The target is a putative transcriptional regulator.

Target sequence (residues cited without a prefix): MNIKKSLNIALAKKGIKKGEFAEKLGVSRARLYAMQNQKRVNPETLTNLSKALDMEVSEFIALGEGD

Starting antibody Fv (heavy chain H:, light chain L:, each numbered sequentially): VH: EVQLQQSGPELVKPGASVKISCKTSGYNFTSGGIYWVKQSLGKSLEWIGGNNIGIDVTTYKQFFKGKATLTVDKSSSTAYMELRSLTSEDSAVYYCARLRVLEDSEEYFWGQGTSVTVSS VL: DIVMTQSQKFMSTSVGDRVSVTCKSSQNILEVLAWYQQKPGQSPKALIYSASNRISGVPDHFTGSGSGTDFTLTISNVQSADLAEYFCQQEYSDLQTFGGGTKLEIK

Nothing here was measured: the structures and outcomes are all computed predictions.

Problem: H:I55 in CDR-H2 packs against the target's N48, K51 and A52, while H:V57 grazes N48 and K51. What happens to predicted binding with H:I55Q and H:V57S?

Solution: It gets weaker, so the parent sequence, meaning the best design so far, stays. H:Q55 touches A52 and hydrogen-bonds to K51 through its backbone, but leaves N48. This helical patch may favor nonpolar side chains.

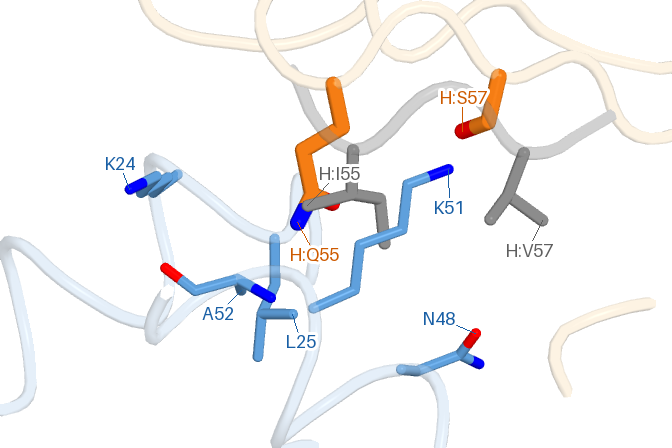
H:I55Q and H:V57S near N48, K51 and A52, with old side chains gray, new ones orange and target residues blue. Here and below, any dashes link polar atoms that lie close in one sampled model; the text goes by what most predictions agree on, which may be fewer bonds.

Problem: In CDR-H3, H:R100 brushes E23, and H:E106 rests on S28 while hydrogen-bonding to the R29 backbone. Would the H:R100Y, H:E106A mutant be expected to bind better or worse than the parent sequence?

Solution: Worse. H:Y100 packs on E23, but H:A106 makes no lasting contact, and H:L102 loses its backbone bond to R29. Alanine's inability to accept the glutamate's hydrogen bond is a plausible cause.

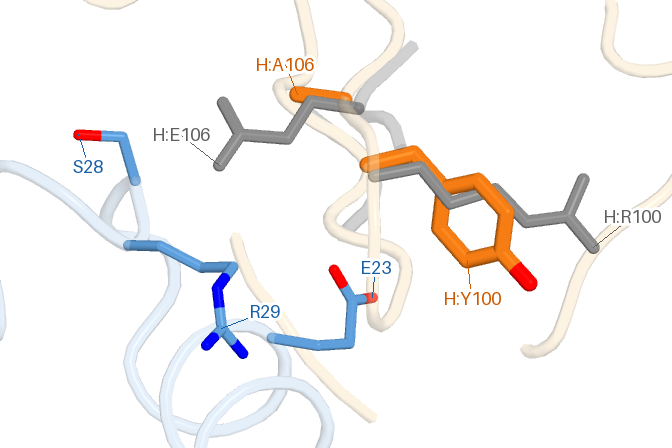
H:E106A and H:R100Y with E23, S28 and R29.

Problem: H:N52 hydrogen-bonds to the backbone of K24 and L25, and L:D94 in CDR-L3 forms a salt bridge with R31. Do H:N52D and L:D94Y give better predicted affinity than the parent sequence has?

Solution: No, poorer. H:D52 only skims L25 and G26, probably because aspartate cannot donate hydrogen bonds to backbone carbonyls. L:Y94 packs on R31 without pairing charges, and the salt bridge from H:R98 to E23 also disappears.

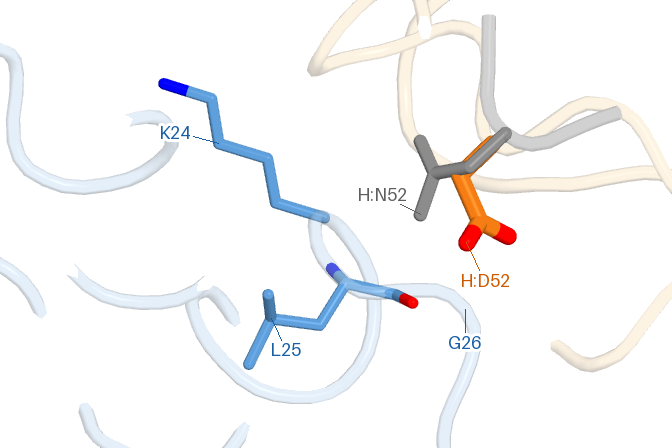
H:N52D beside K24, L25 and G26.

Problem: H:R98 pairs with E23, and L:V32 in CDR-L1 packs on A30 and R31. Would the H:R98N, L:V32M mutant be preferred over the parent sequence for engaging the target?

Solution: No, the parent is predicted to bind far better. H:N98 loses hold of the target, although H:R100 takes over the salt bridge. The longer L:M32 lies on A30 and A34, and L:Y92 leaves A34. Either the rearranged charge pair or the extra bulk could be responsible.

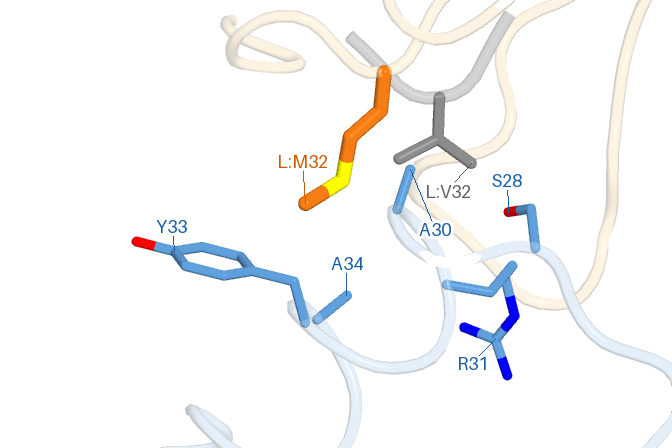
L:V32M among A30, R31 and A34.

Problem: H:V101 nestles among G19, A22, E23 and R29, its backbone bonded to E23, while L:V32 sits on A30 and R31. If H:V101R and L:V32T were the only differences from the parent sequence, would predicted binding remain the same?

Solution: No, it would decrease sharply. The mutant has no reliable placement, so its contacts are unknown. Both mutations make a small nonpolar contact polar, and arginine may also crowd R29.

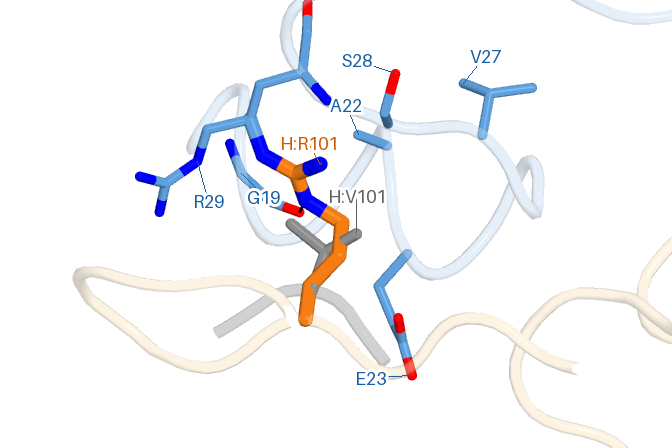
H:V101R with G19, A22, E23 and R29.

Problem: H:N52 bonds to the K24 and L25 backbone, and the backbone of H:L102 bonds to R29. What happens to modelled binding with H:N52M and H:L102D?

Solution: It is roughly unchanged, and the parent sequence stays. H:M52 packs on L25, perhaps making up for the lost hydrogen bonds. H:D102 gives up the R29 bond and lies near the similarly charged E23, without an evident net cost.

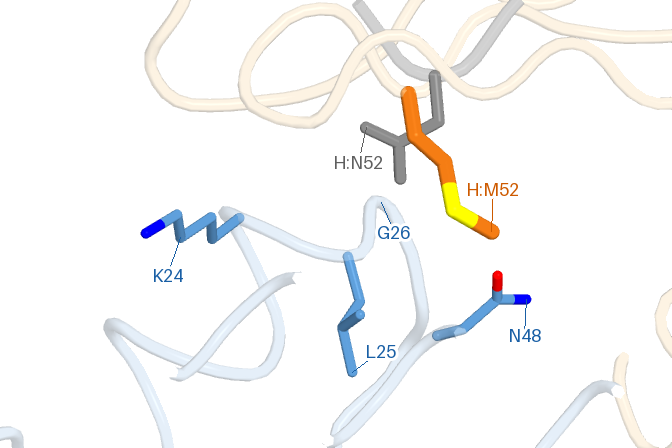
H:N52M near K24, L25 and G26.

Problem: H:S31 in CDR-H1 hydrogen-bonds to E23, which H:R100 only brushes. Would the H:S31N, H:R100L mutant be expected to bind better or worse than the parent sequence?

Solution: Better, and it becomes the parent sequence. H:N31 packs on K24, while H:L100 remains peripheral. H:G32 gains a backbone-to-backbone bond with E23, and H:E106 a salt bridge with R29. The loops may settle more closely onto the target, though neither mutation can be credited alone.

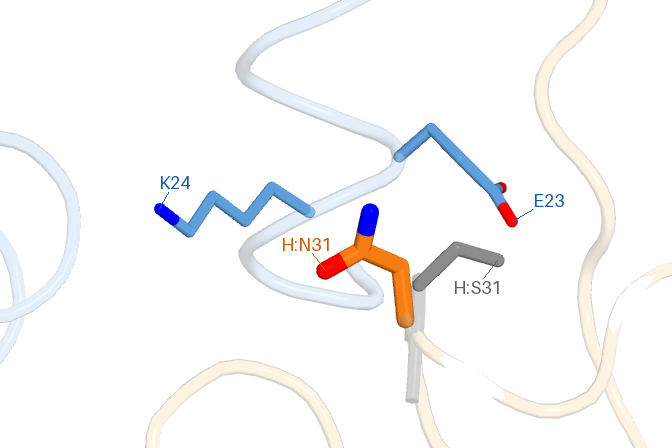
H:S31N beside E23 and K24.

Problem: H:G32 makes that backbone bond with E23, while L:Y92 packs on A34 and bonds to R31 through its backbone. Do H:G32A and L:Y92E give better predicted affinity than the parent sequence has?

Solution: No, much poorer. H:A32 loses its bond and scarcely reaches E23. L:E92 keeps the R31 bond but leaves A34. Even a methyl group may hinder the close backbone approach that glycine allows, though the lost ring could also matter.

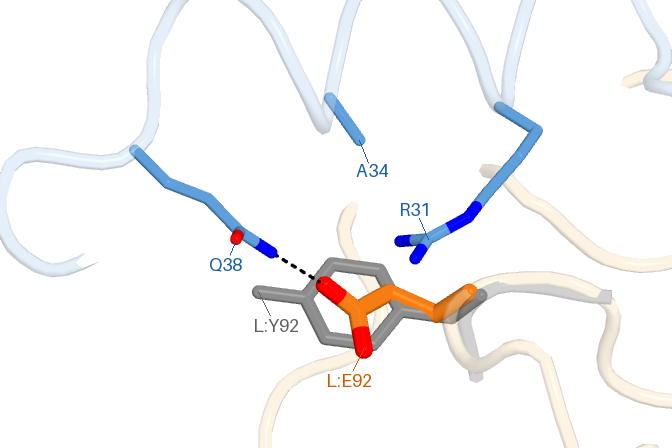
L:Y92E near R31 and A34.

Problem: H:V101 packs among G19, A22, E23 and R29, and H:L102 makes a backbone bond to R29. Would the H:V101I, H:L102R mutant be preferred over the parent sequence for engaging the target?

Solution: No; neither is predicted to bind better, so the parent stays. H:I101 fills much the same site, exchanging R29 for V27, and H:R102 retains the backbone bond. Isoleucine resembles valine, and H:102 seems to contribute little through its side chain.

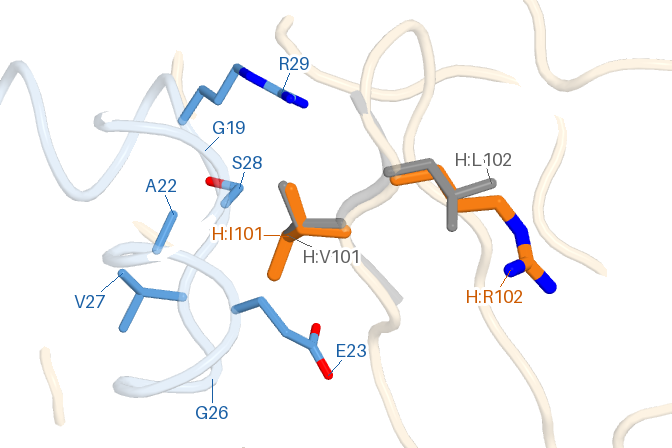
H:V101I and H:L102R with A22, E23, V27 and R29.

Problem: H:G32 bonds to the E23 backbone, and L:S50 in CDR-L2 lightly touches A30. If H:G32D and L:S50E were the only differences from the parent sequence, would predicted binding remain the same?

Solution: No, it would fall steeply, with no trustworthy arrangement of the complex. Aspartate may add both bulk and repulsion beside E23, while glutamate may fit poorly against A30.

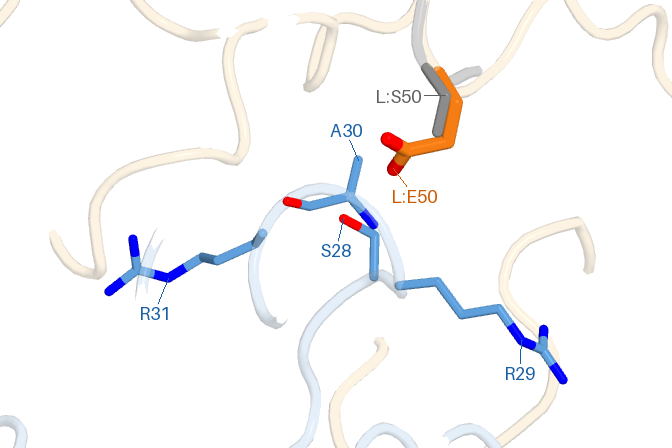
L:S50E near A30 and R31, with the mutant overlaid on the parent's pose.

Problem: H:G54 in CDR-H2 grazes K24. L:D94 pairs with R31 but also lies near the negative E44. What happens to predicted binding with H:G54F and L:D94S?

Solution: It improves, and this mutant becomes the parent sequence. H:F54 packs on K24 and A52, H:I55 reaches L25, and L:S94 hydrogen-bonds to E44. Added nonpolar contact and relief of repulsion plausibly outweigh the loss of the R31 salt bridge and of H:G32's bond to E23.

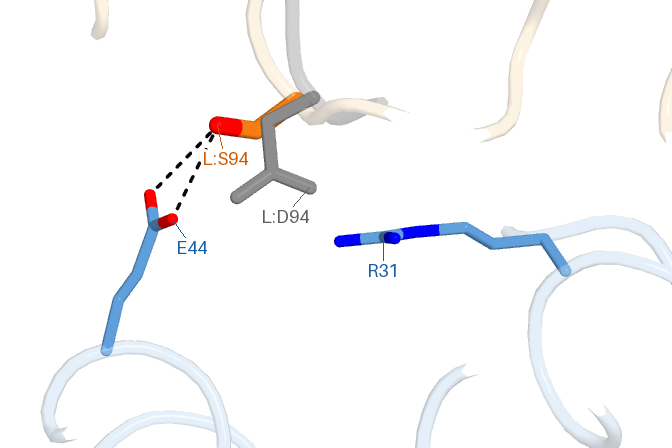
L:D94S with R31 and E44.

Problem: H:F54 covers K24 and A52, and L:V32 sits on A30 and R31. Would the H:F54E, L:V32L mutant be expected to bind better or worse than the parent sequence?

Solution: Far worse, and its position on the target is uncertain. Glutamate may be a poor cover for A52 despite the nearby lysine. Leucine may also fit badly, since each mutant replacing L:V32 has fared poorly, though always with a second mutation.

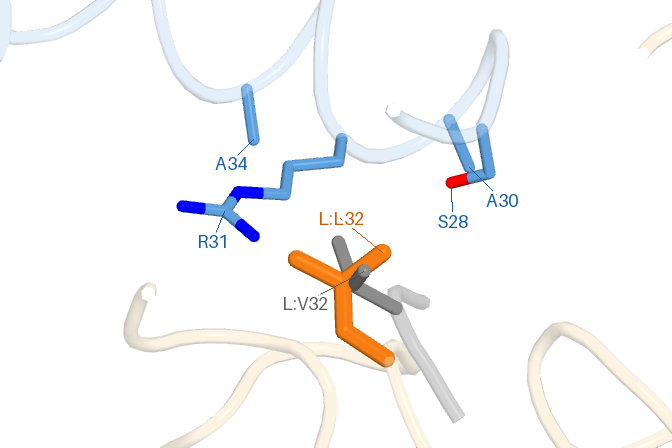
L:V32L among A30, R31 and A34.

Problem: H:F54 packs on K24 and A52, and L:Y92 on A34. Do H:F54M and L:Y92I give better predicted affinity than the parent sequence has?

Solution: No, about equal, so the parent stays. H:M54 holds K24 without A52, and L:I92 still covers A34. Nonpolar bulk seems sufficient at these positions even without a ring.

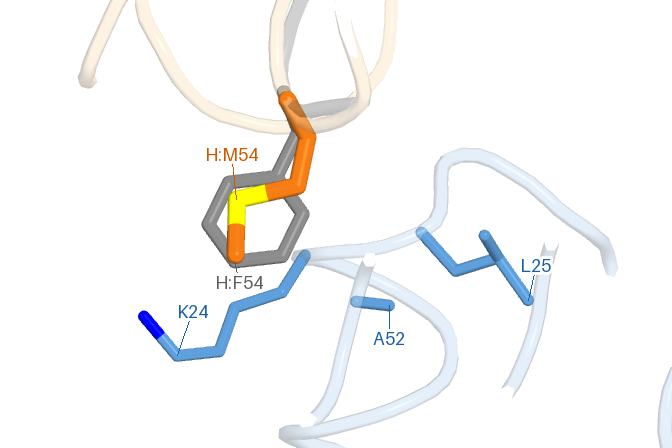
H:F54M near K24, L25 and A52.

Problem: L:L30 and L:Y92 both pack on A34. Would the L:L30V, L:Y92E mutant be preferred over the parent sequence for engaging the target?

Solution: No; predicted binding is similar, and the parent stays. L:V30 hardly reaches A34, while L:E92 makes a salt bridge and a backbone bond with R31, perhaps offsetting the lost packing. This casts suspicion on H:G32A in the earlier L:Y92E mutant, although the parent was different then.

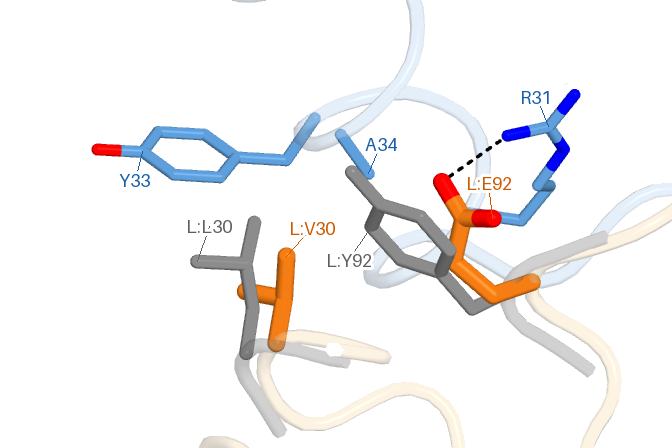
L:Y92E and L:L30V with R31, Y33 and A34.

Problem: H:N31 packs on K24, and H:E106 rests on S28 and bonds to the R29 backbone. If H:N31L and H:E106G were the only differences from the parent sequence, would predicted binding remain the same?

Solution: No, it would decrease greatly. H:L31 still touches K24, but H:G106 makes no stable contact, and H:V101 loses its E23 bond and R29 packing. The glutamate may brace CDR-H3 against the target.

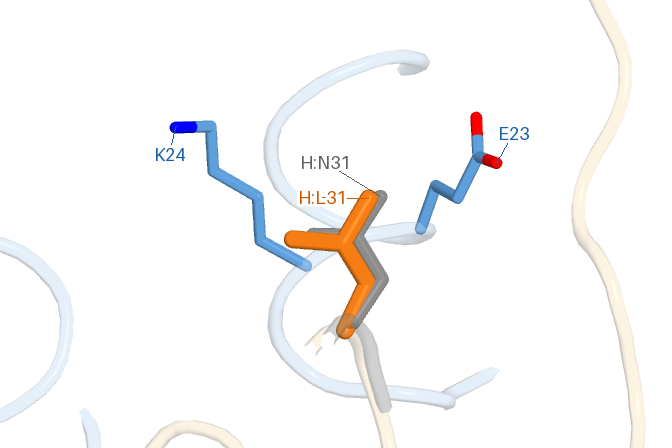
H:N31L beside E23 and K24.

Problem: H:V101 packs on A22, E23 and R29, while H:E106 contacts S28 and the R29 backbone. What happens to predicted binding with H:V101I and H:E106D?

Solution: It gets weaker. H:I101 keeps its neighbors and adds V27. H:D106 stays on S28 but trades the backbone bond for a salt bridge with R29. Because H:V101I was tolerated in another pairing, aspartate's shorter reach is the likelier cause.

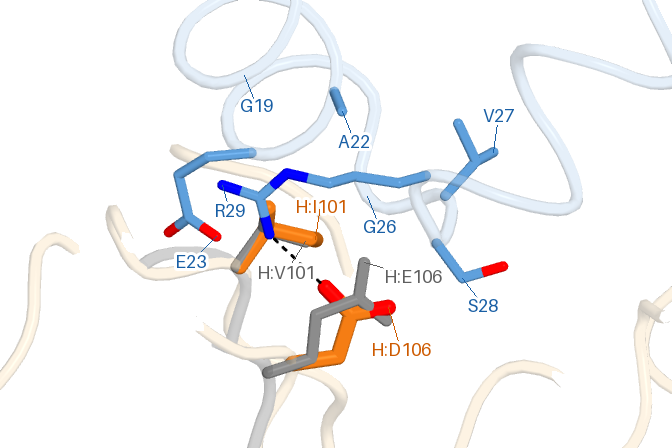
H:V101I and H:E106D with A22, E23, V27, S28 and R29.

Problem: H:G32 now bonds backbone-to-backbone with K24, and H:S105 in CDR-H3 skims R29. Would the H:G32S, H:S105Y mutant be expected to bind better or worse than the parent sequence?

Solution: Worse, so the parent stays. H:S32 packs on E23 instead, and H:Y105 remains marginal. H:N31 leaves K24, H:I55 leaves L25, and L:S94 loses its E44 bond. As with alanine and aspartate, a side chain at H:32 may disturb the fit.

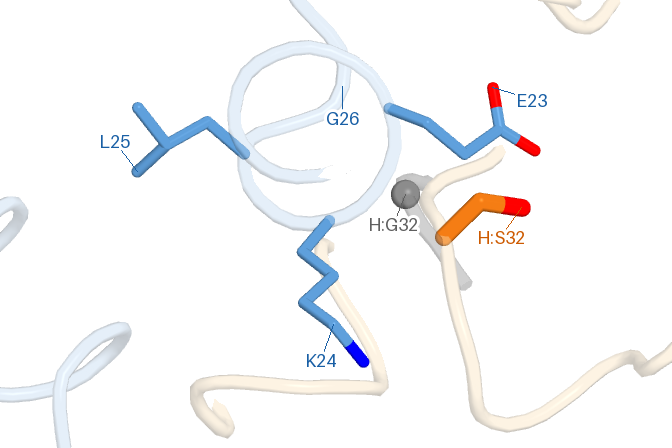
H:G32S near E23, K24 and L25.

The best design carries H:S31N, H:G54F, H:R100L and L:D94S. It has a confidently modelled interface and is predicted to bind far better than the start.

Final sequence: VH: EVQLQQSGPELVKPGASVKISCKTSGYNFTNGGIYWVKQSLGKSLEWIGGNNIFIDVTTYKQFFKGKATLTVDKSSSTAYMELRSLTSEDSAVYYCARLLVLEDSEEYFWGQGTSVTVSS VL: DIVMTQSQKFMSTSVGDRVSVTCKSSQNILEVLAWYQQKPGQSPKALIYSASNRISGVPDHFTGSGSGTDFTLTISNVQSADLAEYFCQQEYSSLQTFGGGTKLEIK

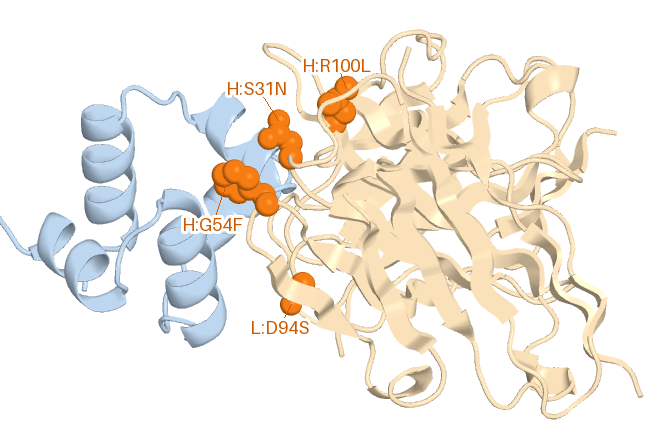
The final complex, with the target pale blue, the binder pale orange and side chains that differ from the start as orange spheres.

Because mutations came in pairs, preferences at single positions are inferences. The predictions favor a CDR-H3 that grips the target from A22 to R29: arginine at H:98 for E23, leucine at H:99 on V27 and S28, valine or isoleucine at H:101, and glutamate at H:106 to reach the R29 backbone. They also favor asparagine at H:31 and glycine at H:32 against K24, with nonpolar bulk at H:54 and H:55 over K24, L25 and A52.

On the light chain, the predictions favor valine at L:32 against A30 and R31, and a small, neutral hydrogen-bonding residue at L:94 beside E44. L:92 can either pack on A34 or pair with R31, and H:102 is also permissive. They argue against adding a side chain at H:32, shortening H:106, replacing H:R98 or L:V32, and putting charges into the packing sites at H:54 and H:101.